Side-chain replacements in a nanobody directed at a tetratricopeptide repeat protein

The site on this gammaproteobacterial tetratricopeptide repeat protein posed a mixed chemical problem. Its helices presented aromatic and aliphatic side chains, which favor burial, next to charged and polar groups, which need water or a suitable partner. All structures and binding changes described here were computed from modelled interfaces, and none was measured.

Target sequence, possibly a single domain: AYKQGNISQALALYAPLAQQSGAQGASAKLFRADVLRHNKDLPQAEQTLRSLLNDDPQNAAARENLYYVLREQNKSAEAQAMLQT

Starting nanobody: QVQLQESGGGLVQAGGSLRLSCAASGNIISINHSGWYRQAPGKEREFVAGISRNGETLYADSVKGRFTISRDNAKNTVYLQMNSLKPEDTAVYYCAVVFLRGSGGYRVDVYWGQGTQVTVSS

The predicted pose of the binder on its target:
């Protein structure tokens, strides 16, 4: 659900940085996913984290966050896969 | 209700330094993410620096290597150390803080300060 425009402001804070590659881009995507998850925009949080993992498969923070996002969506098999790598 | 007080702006010669502070007060649960933005006359507000709840820092390319963002969680304060200042750094600087609420009522709140003027003369 979209709340009072605060989510739009939060997402705008990091939007240009999330397009960058490298460490800063990864950090911006983690921030974006964190905001989206707390606002219950789980499909978008998942998409953001999968984009991050495509560029950095060994990112432990992204895997951990994706696990919880998948669990919140009742995608148990996919969530379990995040733990096993 | 949360209030943000920016301080540390002013007039400085090119090459000089300033340290901005953004102190949060009021009904504070916890500061999760924060950042600094700036707006020069006639221009759109732009991102300067950010610090995540995990302490990871992000910088706009134009300030990387010259500015350092930091946070003191005990004081609920975010800092921006600005070194090697240039006339193009002249702007009103705003802090923003993001509160992420826990279980039972997920919510994202963003608060902005009133801004502090930084003027860099050549």
């Amino acid at each position: 659900a979209y709340k009072q425009g605060n989510i739009s402001q939060a997402l705008a804070l990091y939007a240009p940085l999330a397009q960058q590659s490298g460490a800063q881009g990864a950090s911006a995507k983690l921030f974006r996913a964190d905001v989206l998850r707390h606002n219950k925009d789980l499909p978008q949080a998942e998409q953001t984290l999968r984009s991050l993992l495509n560029d950095d498969p060994q990112n432990a923070a992204a895997r951990e966050n994706l696990y919880y996002v998948l669990r919140e969506q009742n995608k148990s098999a996919e969530a379990q896969a995040m733990l096993q790598t | 209700q949360v209030q943000l007080q920016e301080s540390g702006g002013g007039l400085v010669q090119a090459g000089g330094s300033l340290r901005l502070s953004c102190a949060a007060s009021g009904n504070i649960i916890s500061i999760n993410h924060s950042g600094w933005y700036r707006q020069a006359p006639g221009k759109e507000r732009e991102f300067v620096a950010g610090i995540s709840r995990n302490g990871e820092t992000l910088y706009a390319d134009s300030v990387k290597g010259r500015f350092t963002i930091s946070r003191d969680n005990a004081k609920n304060t975010v800092y921006l150390q600005m070194n090697s200042l240039k006339p193009e750094d002249t702007a009103v600087y705003y802090c923003a803080v993001v509160f992420l609420r826990g279980s039972g009522g997920y919510r994202v709140d963003v608060y902005w300060g009133q801004g502090t003027q930084v003027t860099v003369s050549s």

Residues were numbered sequentially along each chain, not by an antibody convention. Initially, the nanobody's framework residues Tyr37, Phe47 and Trp112 covered the target's Leu13 and Leu17. His33 in CDR1 and Arg53 in CDR2 engaged the target's Asp34, while Leu100 and Val108 in CDR3 rested against its Val35 and His38. All replacements were in the nanobody, and each mutant was built from and compared with the working design, the best found up to that point.

Ser34Met, Tyr106Pro and Asp109Ser together left predicted binding essentially unchanged. Position 34 lost its hydrogen bond to the backbone-bonding partner it had in the target's Tyr14, while Val110 gained contact with the target's Leu13, which may have compensated. Positions 106 and 109 had little contact before or after. The starting sequence remained the working design.

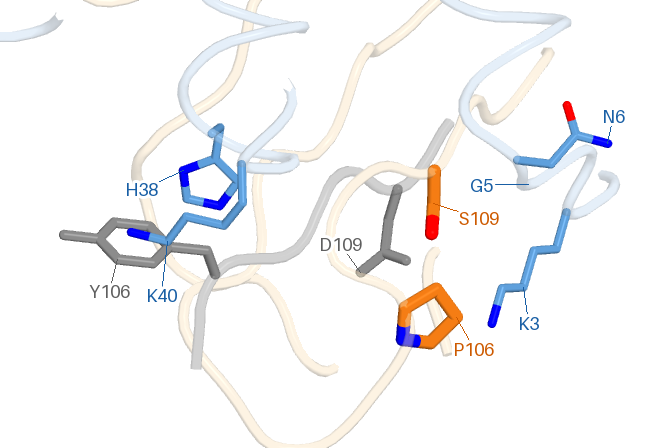
Asp109Ser and Tyr106Pro are shown with target Lys3, Gly5, Asn6, His38 and Lys40, with old side chains gray, new ones orange and target residues blue. Each close-up shows one of several predicted models, with close polar atoms joined by dashes; the description keeps to bonds found in a majority of the models.

Leu58Asp with Tyr106Glu was predicted to be highly damaging. No reliable binding arrangement emerged. Leu58 in CDR2 had lain against the target's Tyr14, Leu17, Ser27 and Ala28, whereas Tyr106 had no stable partner. The cost of placing a carboxylate in that largely nonpolar patch was therefore the likelier cause.

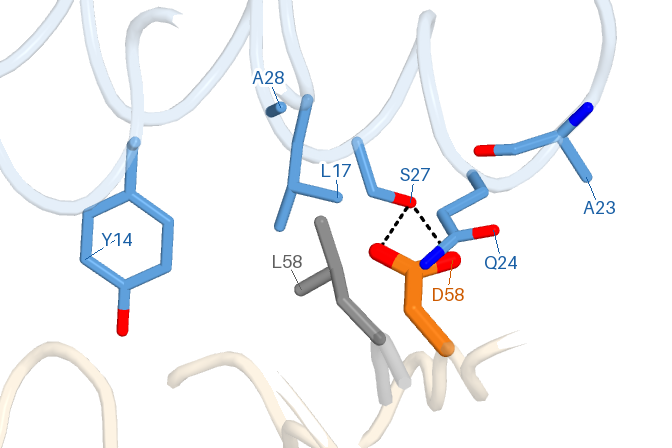
Leu58Asp is shown with target Tyr14, Leu17, Ser27 and Ala28.

Ile51Val and Glu56Phe were predicted to be tolerated, without net gain. Val51 made a backbone hydrogen bond to the target's Tyr14, and Phe56 reached its Leu30 and Ala61, where glutamate had only grazed Ser27. The nanobody's Trp112, however, lost a hydrogen bond to the target's Gln9. The added nonpolar contact brought no evident benefit, and the pair was not retained.

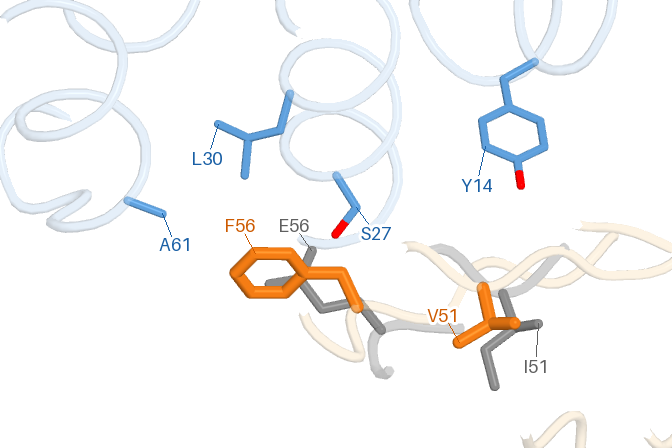
Glu56Phe and Ile51Val are shown with target Tyr14, Ser27, Leu30 and Ala61.

With Ser34His, Gly50Glu and Arg53Ile, predicted binding was much weaker. The complex could not be modelled with confidence. Isoleucine could not preserve the salt bridge from Arg53 to the target's Asp34, and the other replacements put larger side chains near its Tyr14. Lost charge pairing and crowding were both plausible causes.

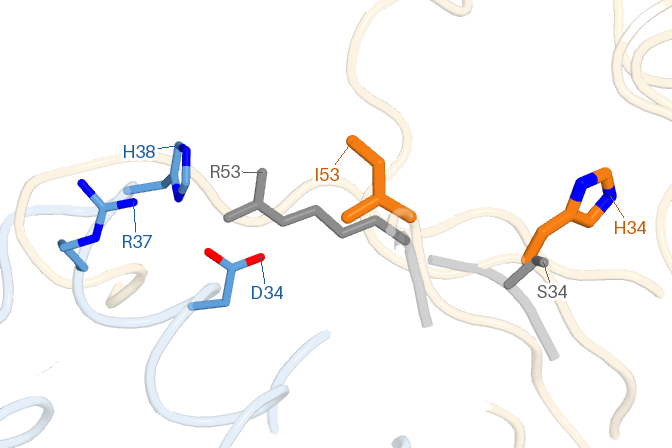
Arg53Ile and Ser34His are laid onto the earlier design's pose beside target Asp34, Arg37 and His38.

Arg53Pro combined with Val108Leu was expected to hurt severely, and the model gave no dependable complex. Proline removed the charge that had paired with the target's Asp34 and could have constrained CDR2. Leucine lengthened a side chain already seated against the target's Val35 and His38.

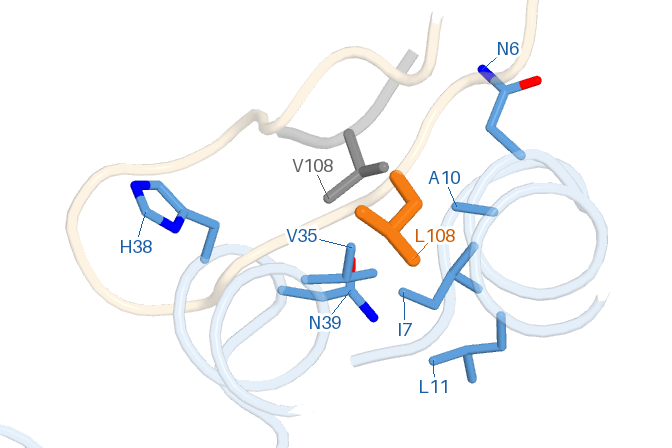
Val108Leu is laid onto the earlier design's pose among target Ile7, Val35, His38 and Asn39.

Predicted binding was weaker for Val108Ile with Asp109Asn. The placement of this mutant was also uncertain. Because Asp109 had only brushed the target's Asn6 and had accepted serine earlier, the result suggested that the space beside the target's Val35 and His38 suited valine better than a larger residue.

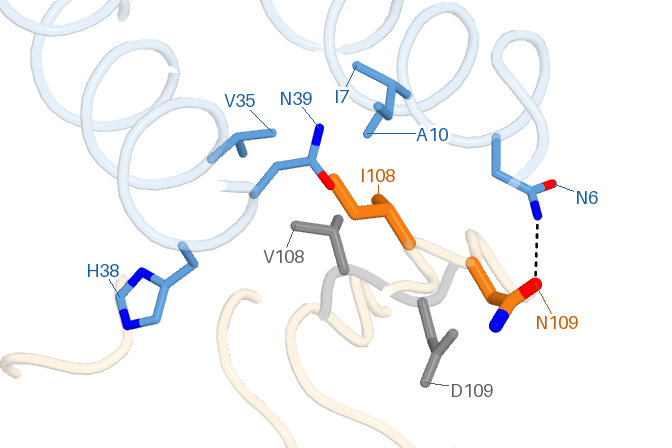
Val108Ile and Asp109Asn are shown with target Asn6, Ile7, Val35 and His38.

The mutant carrying His33Arg and Val108Leu had far weaker predicted binding and no credible docked structure. His33 had rested on the target's Phe31 while hydrogen bonding to its Asp34, a dual role that long, flexible arginine might not reproduce. Enlarging position 108 had now repeatedly accompanied a loss, although it was never tested alone.

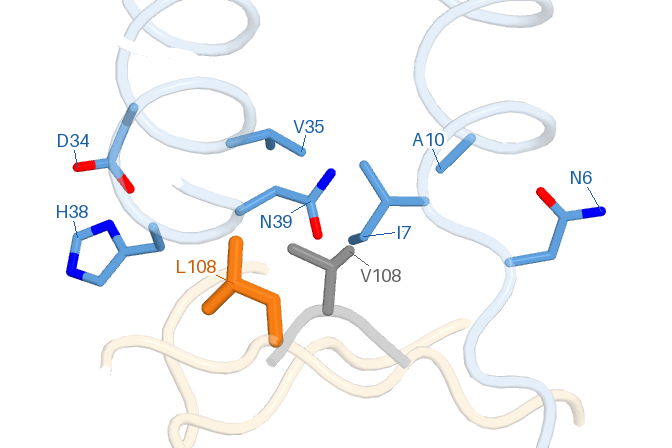
Val108Leu is shown with target Ile7, Asp34, Val35 and His38.

Ser52Leu with Tyr106His was predicted to be advantageous. Ser52 had made no lasting contact, but leucine reached the target's Tyr14, Ser27 and Phe31. The nanobody's Val98 also gained contact with Phe31, and its His33 closed against the target's Asp34. Since His106 only skimmed the target's Gln4, nonpolar filling beside the aromatic rings was the more probable explanation. This mutant became the working design.

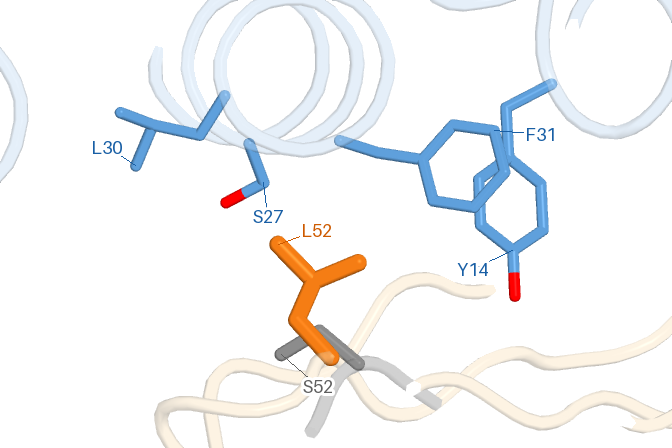
Ser52Leu is shown with target Tyr14, Ser27, Leu30 and Phe31.

Arg53Asn, Leu100Glu and Val110Leu together made predicted binding much weaker. No well-defined complex was obtained. The mutant gave up the arginine that paired with the target's Asp34 and put a negative charge where Leu100 had covered its Val35 and His38. Either could have masked the effect of enlarging Val110, which had contacted the target's Gly5, Gln9 and Ala10.

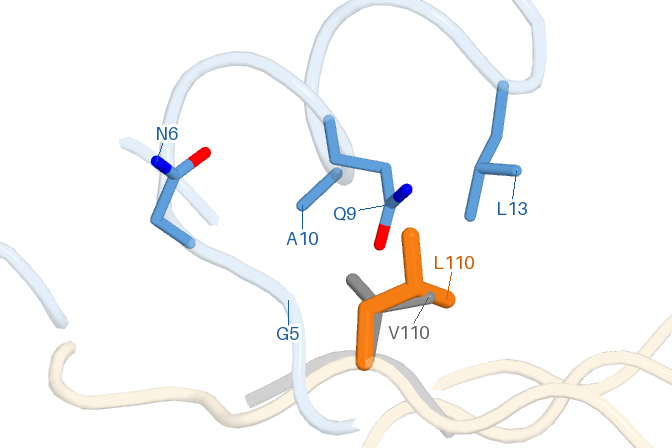
Val110Leu is laid onto the earlier design's pose beside target Gly5, Gln9, Ala10 and Leu13.

Tyr59Arg and Gly102Asp had no appreciable effect on predicted binding. The hydrogen bond from position 59 to the target's Gln24 survived, as expected for a bond made through the backbone. Position 102 stayed peripheral, moving from faint contact with the target's Lys40 to faint contact with its His38. Neither replacement was kept.

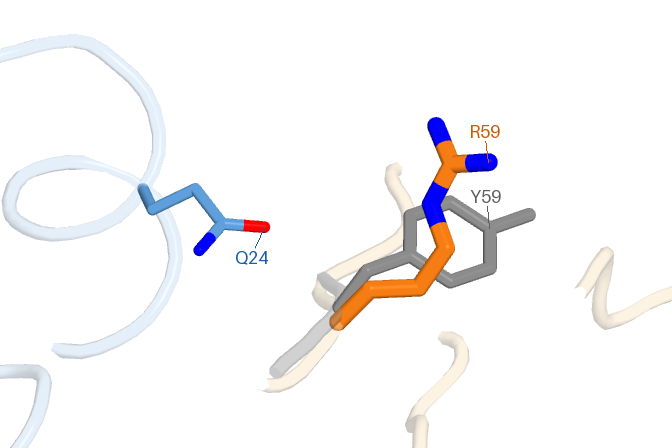
Tyr59Arg is shown with target Gln24.

His33Phe with Val110Gln was expected to hurt greatly. Phenylalanine met the target's Tyr14 and Phe31 but could not hydrogen bond to its Asp34. Gln110 kept contact with the target's Ala10 while losing Gln9 and the backbone bond to Gly5. The nanobody shifted, and its Ser34 and Tyr37 also lost hydrogen bonds. Position 33 may have needed a polar ring and position 110 a nonpolar side chain, but the effects were not separated.

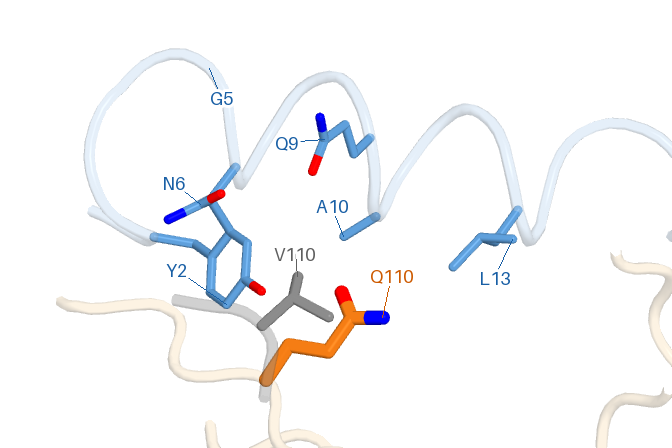
Val110Gln is shown with target Gly5, Gln9, Ala10 and Leu13.

For Gly35Thr, Leu52Val and Val110Asn, predicted binding was far weaker, and the binding geometry was unresolved. Threonine added bulk near the target's Tyr14, valine shortened the side chain that had reached its Phe31, and asparagine brought an amide to its Ala10. Each could have loosened the nonpolar fit.

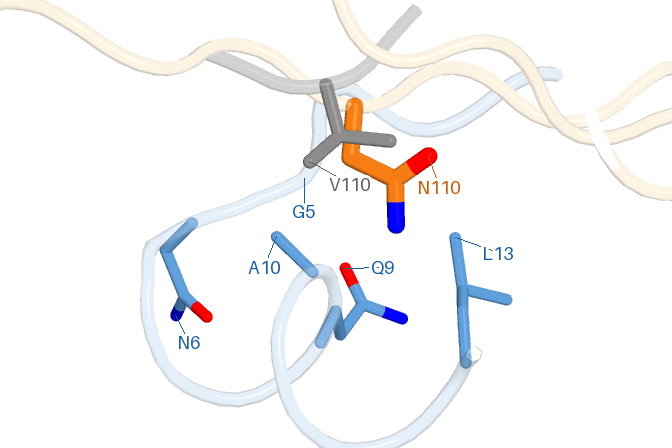
Val110Asn is shown with target Gly5, Gln9, Ala10 and Leu13.

Leu52Ala and Arg53Lys were predicted to be strongly damaging as a pair. The model again found no trustworthy arrangement. Alanine was presumably too short to span the target's Tyr14 and Phe31. Lysine preserved the positive charge facing its Asp34 but lacked arginine's broad hydrogen-bonding group, so either replacement could have contributed.

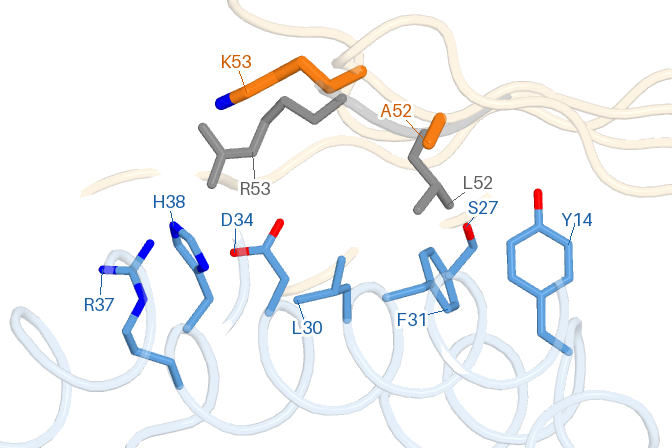
Leu52Ala and Arg53Lys are shown with target Tyr14, Phe31, Asp34 and Arg37.

Arg53Glu with Leu58Ile weakened predicted binding sharply. Ile58 kept leucine's contacts with the target's Tyr14, Gln24 and Ser27 and added Leu17. Glu53, by contrast, turned the salt bridge with the target's Asp34 into a meeting of like charges, and the nanobody's His33 drew back from that aspartate. Charge reversal was the likely cause, even though it ended the unfavorable proximity of Arg53 to the target's Arg37.

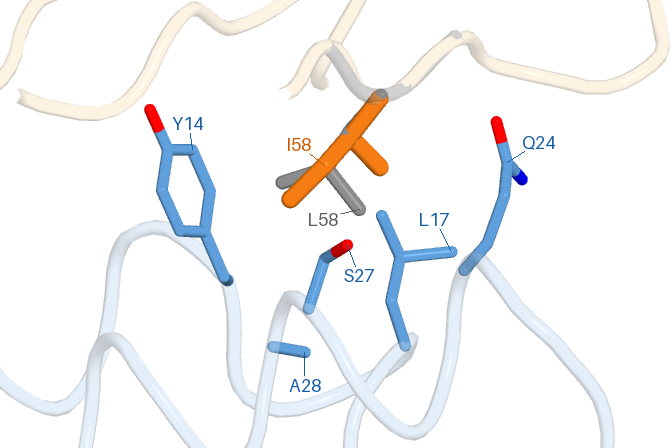
Leu58Ile is shown with target Tyr14, Leu17, Gln24, Ser27 and Ala28.

The combination of Leu52Met and Leu58Thr also gave much weaker predicted binding. Methionine retained the contacts with the target's Tyr14, Ser27 and Phe31, but the smaller, more polar Thr58 held only its Gln24. The nanobody's Ser34 and Val108 lost their respective contacts with the target's Tyr14 and His38. The pattern pointed to a need for nonpolar bulk at position 58.

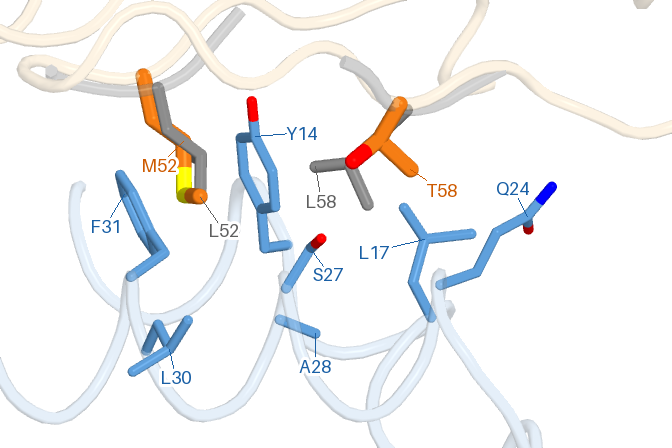
Leu52Met and Leu58Thr are shown with target Tyr14, Gln24, Ser27 and Phe31.

Gly105Pro with Asp109Thr was expected to help. Thr109 lay against the target's Gln4, to which aspartate had hydrogen bonded, while the nanobody's Leu58 and Val110 gained contact with the target's Ala28 and Leu13, respectively. Position 105 had no persistent partner in either form, so any benefit from proline was probably indirect, perhaps through stiffening CDR3. Both replacements entered the working design.

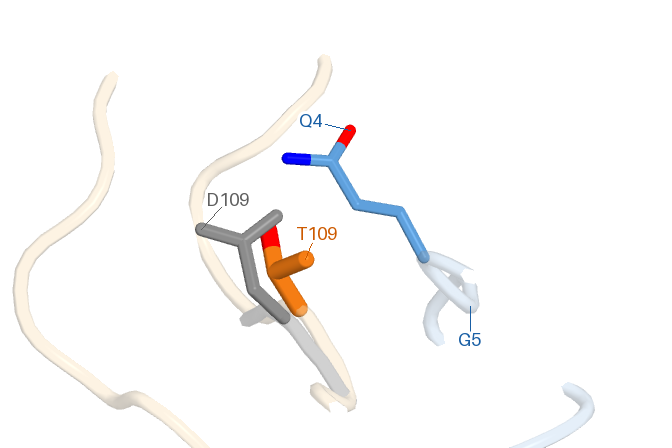
Asp109Thr is shown with target Gln4 and Gly5.

With Phe99Asp, His106Pro and Val110Leu, predicted binding was stronger. Leu110 kept the backbone bond to the target's Gly5 and the contacts with its Gln9, Ala10 and Leu13, and now also fitted against Gly5. The nanobody's Val98 reached the target's Ala10, although Ser34 and Trp112 lost hydrogen bonds and Leu58 left the target's Gln24. Positions 99 and 106 had no stable contacts but could have reshaped the loop. Val110Leu had earlier accompanied a large loss, so its apparent value depended on the rest of the sequence. This mutant became the working design.

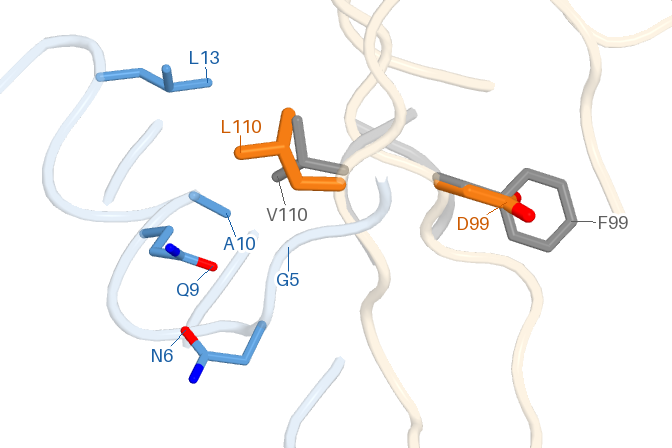
Val110Leu and Phe99Asp are shown with target Gly5, Gln9, Ala10 and Leu13.

Glu56Tyr, Thr109Asp and Leu110Val were together predicted to be damaging. Tyr56 exchanged a hydrogen bond to the target's Ser27 for contact with its Leu30 and Ala61, and Asp109 formed a salt bridge with its Lys3. The backbone bond from position 110 moved from the target's Gly5 to Gln4, while the nanobody's Tyr111 lost contact with Gln4 and Trp112 lost its backbone bond to Lys3. Disturbed pairing along this target loop may have outweighed the new salt bridge. The mutant was set aside.

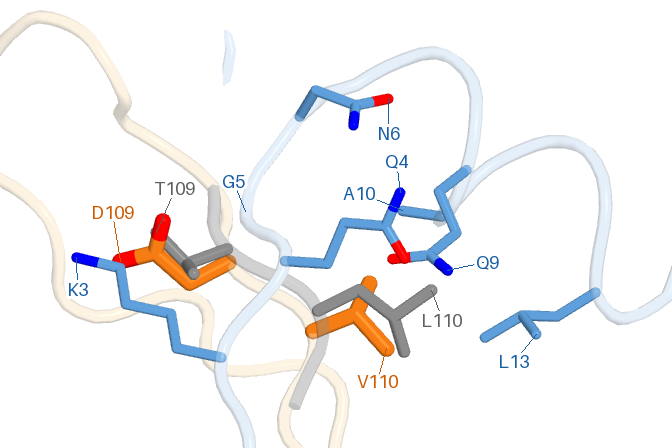
Leu110Val and Thr109Asp are shown with target Lys3, Gln4, Gly5, Ala10 and Leu13.

The best design overall carried Ser52Leu, Phe99Asp, Gly105Pro, Tyr106Pro, Asp109Thr and Val110Leu. Its predicted binding was much stronger than that of the starting nanobody, and its interface was modelled with confidence.

Final sequence: QVQLQESGGGLVQAGGSLRLSCAASGNIISINHSGWYRQAPGKEREFVAGILRNGETLYADSVKGRFTISRDNAKNTVYLQMNSLKPEDTAVYYCAVVDLRGSGPPRVTLYWGQGTQVTVSS

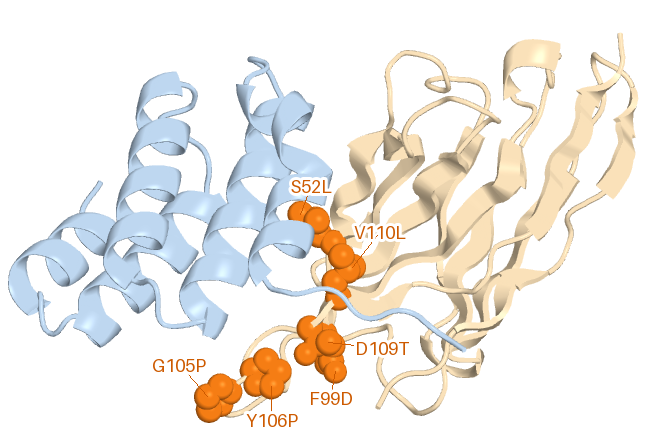
The final complex is shown with the target pale blue, the nanobody pale orange and side chains that differ from the start as orange spheres.

The predictions favored well-sized nonpolar side chains around a preserved polar anchor, although individual preferences were inferred from combined replacements. The anchor was the nanobody's His33 and Arg53, both directed at the target's Asp34. Leucines at 52 and 58 suited the target's Phe31, Ser27, Leu17 and Ala28, alongside framework Tyr37, Phe47 and Trp112 over its Tyr14, Leu13 and Leu17. Leu100 and a compact Val108 covered the target's Val35 and His38, while Thr109, Leu110 and Trp112 followed its N-terminal loop, the latter two through backbone hydrogen bonds. Positions 59 and 102 were permissive, and aromatic residues at 56 showed no benefit. The predictions argued against replacing His33 or Arg53, shortening Leu52, enlarging Val108, or placing polar or charged side chains at 58, 100 or 110.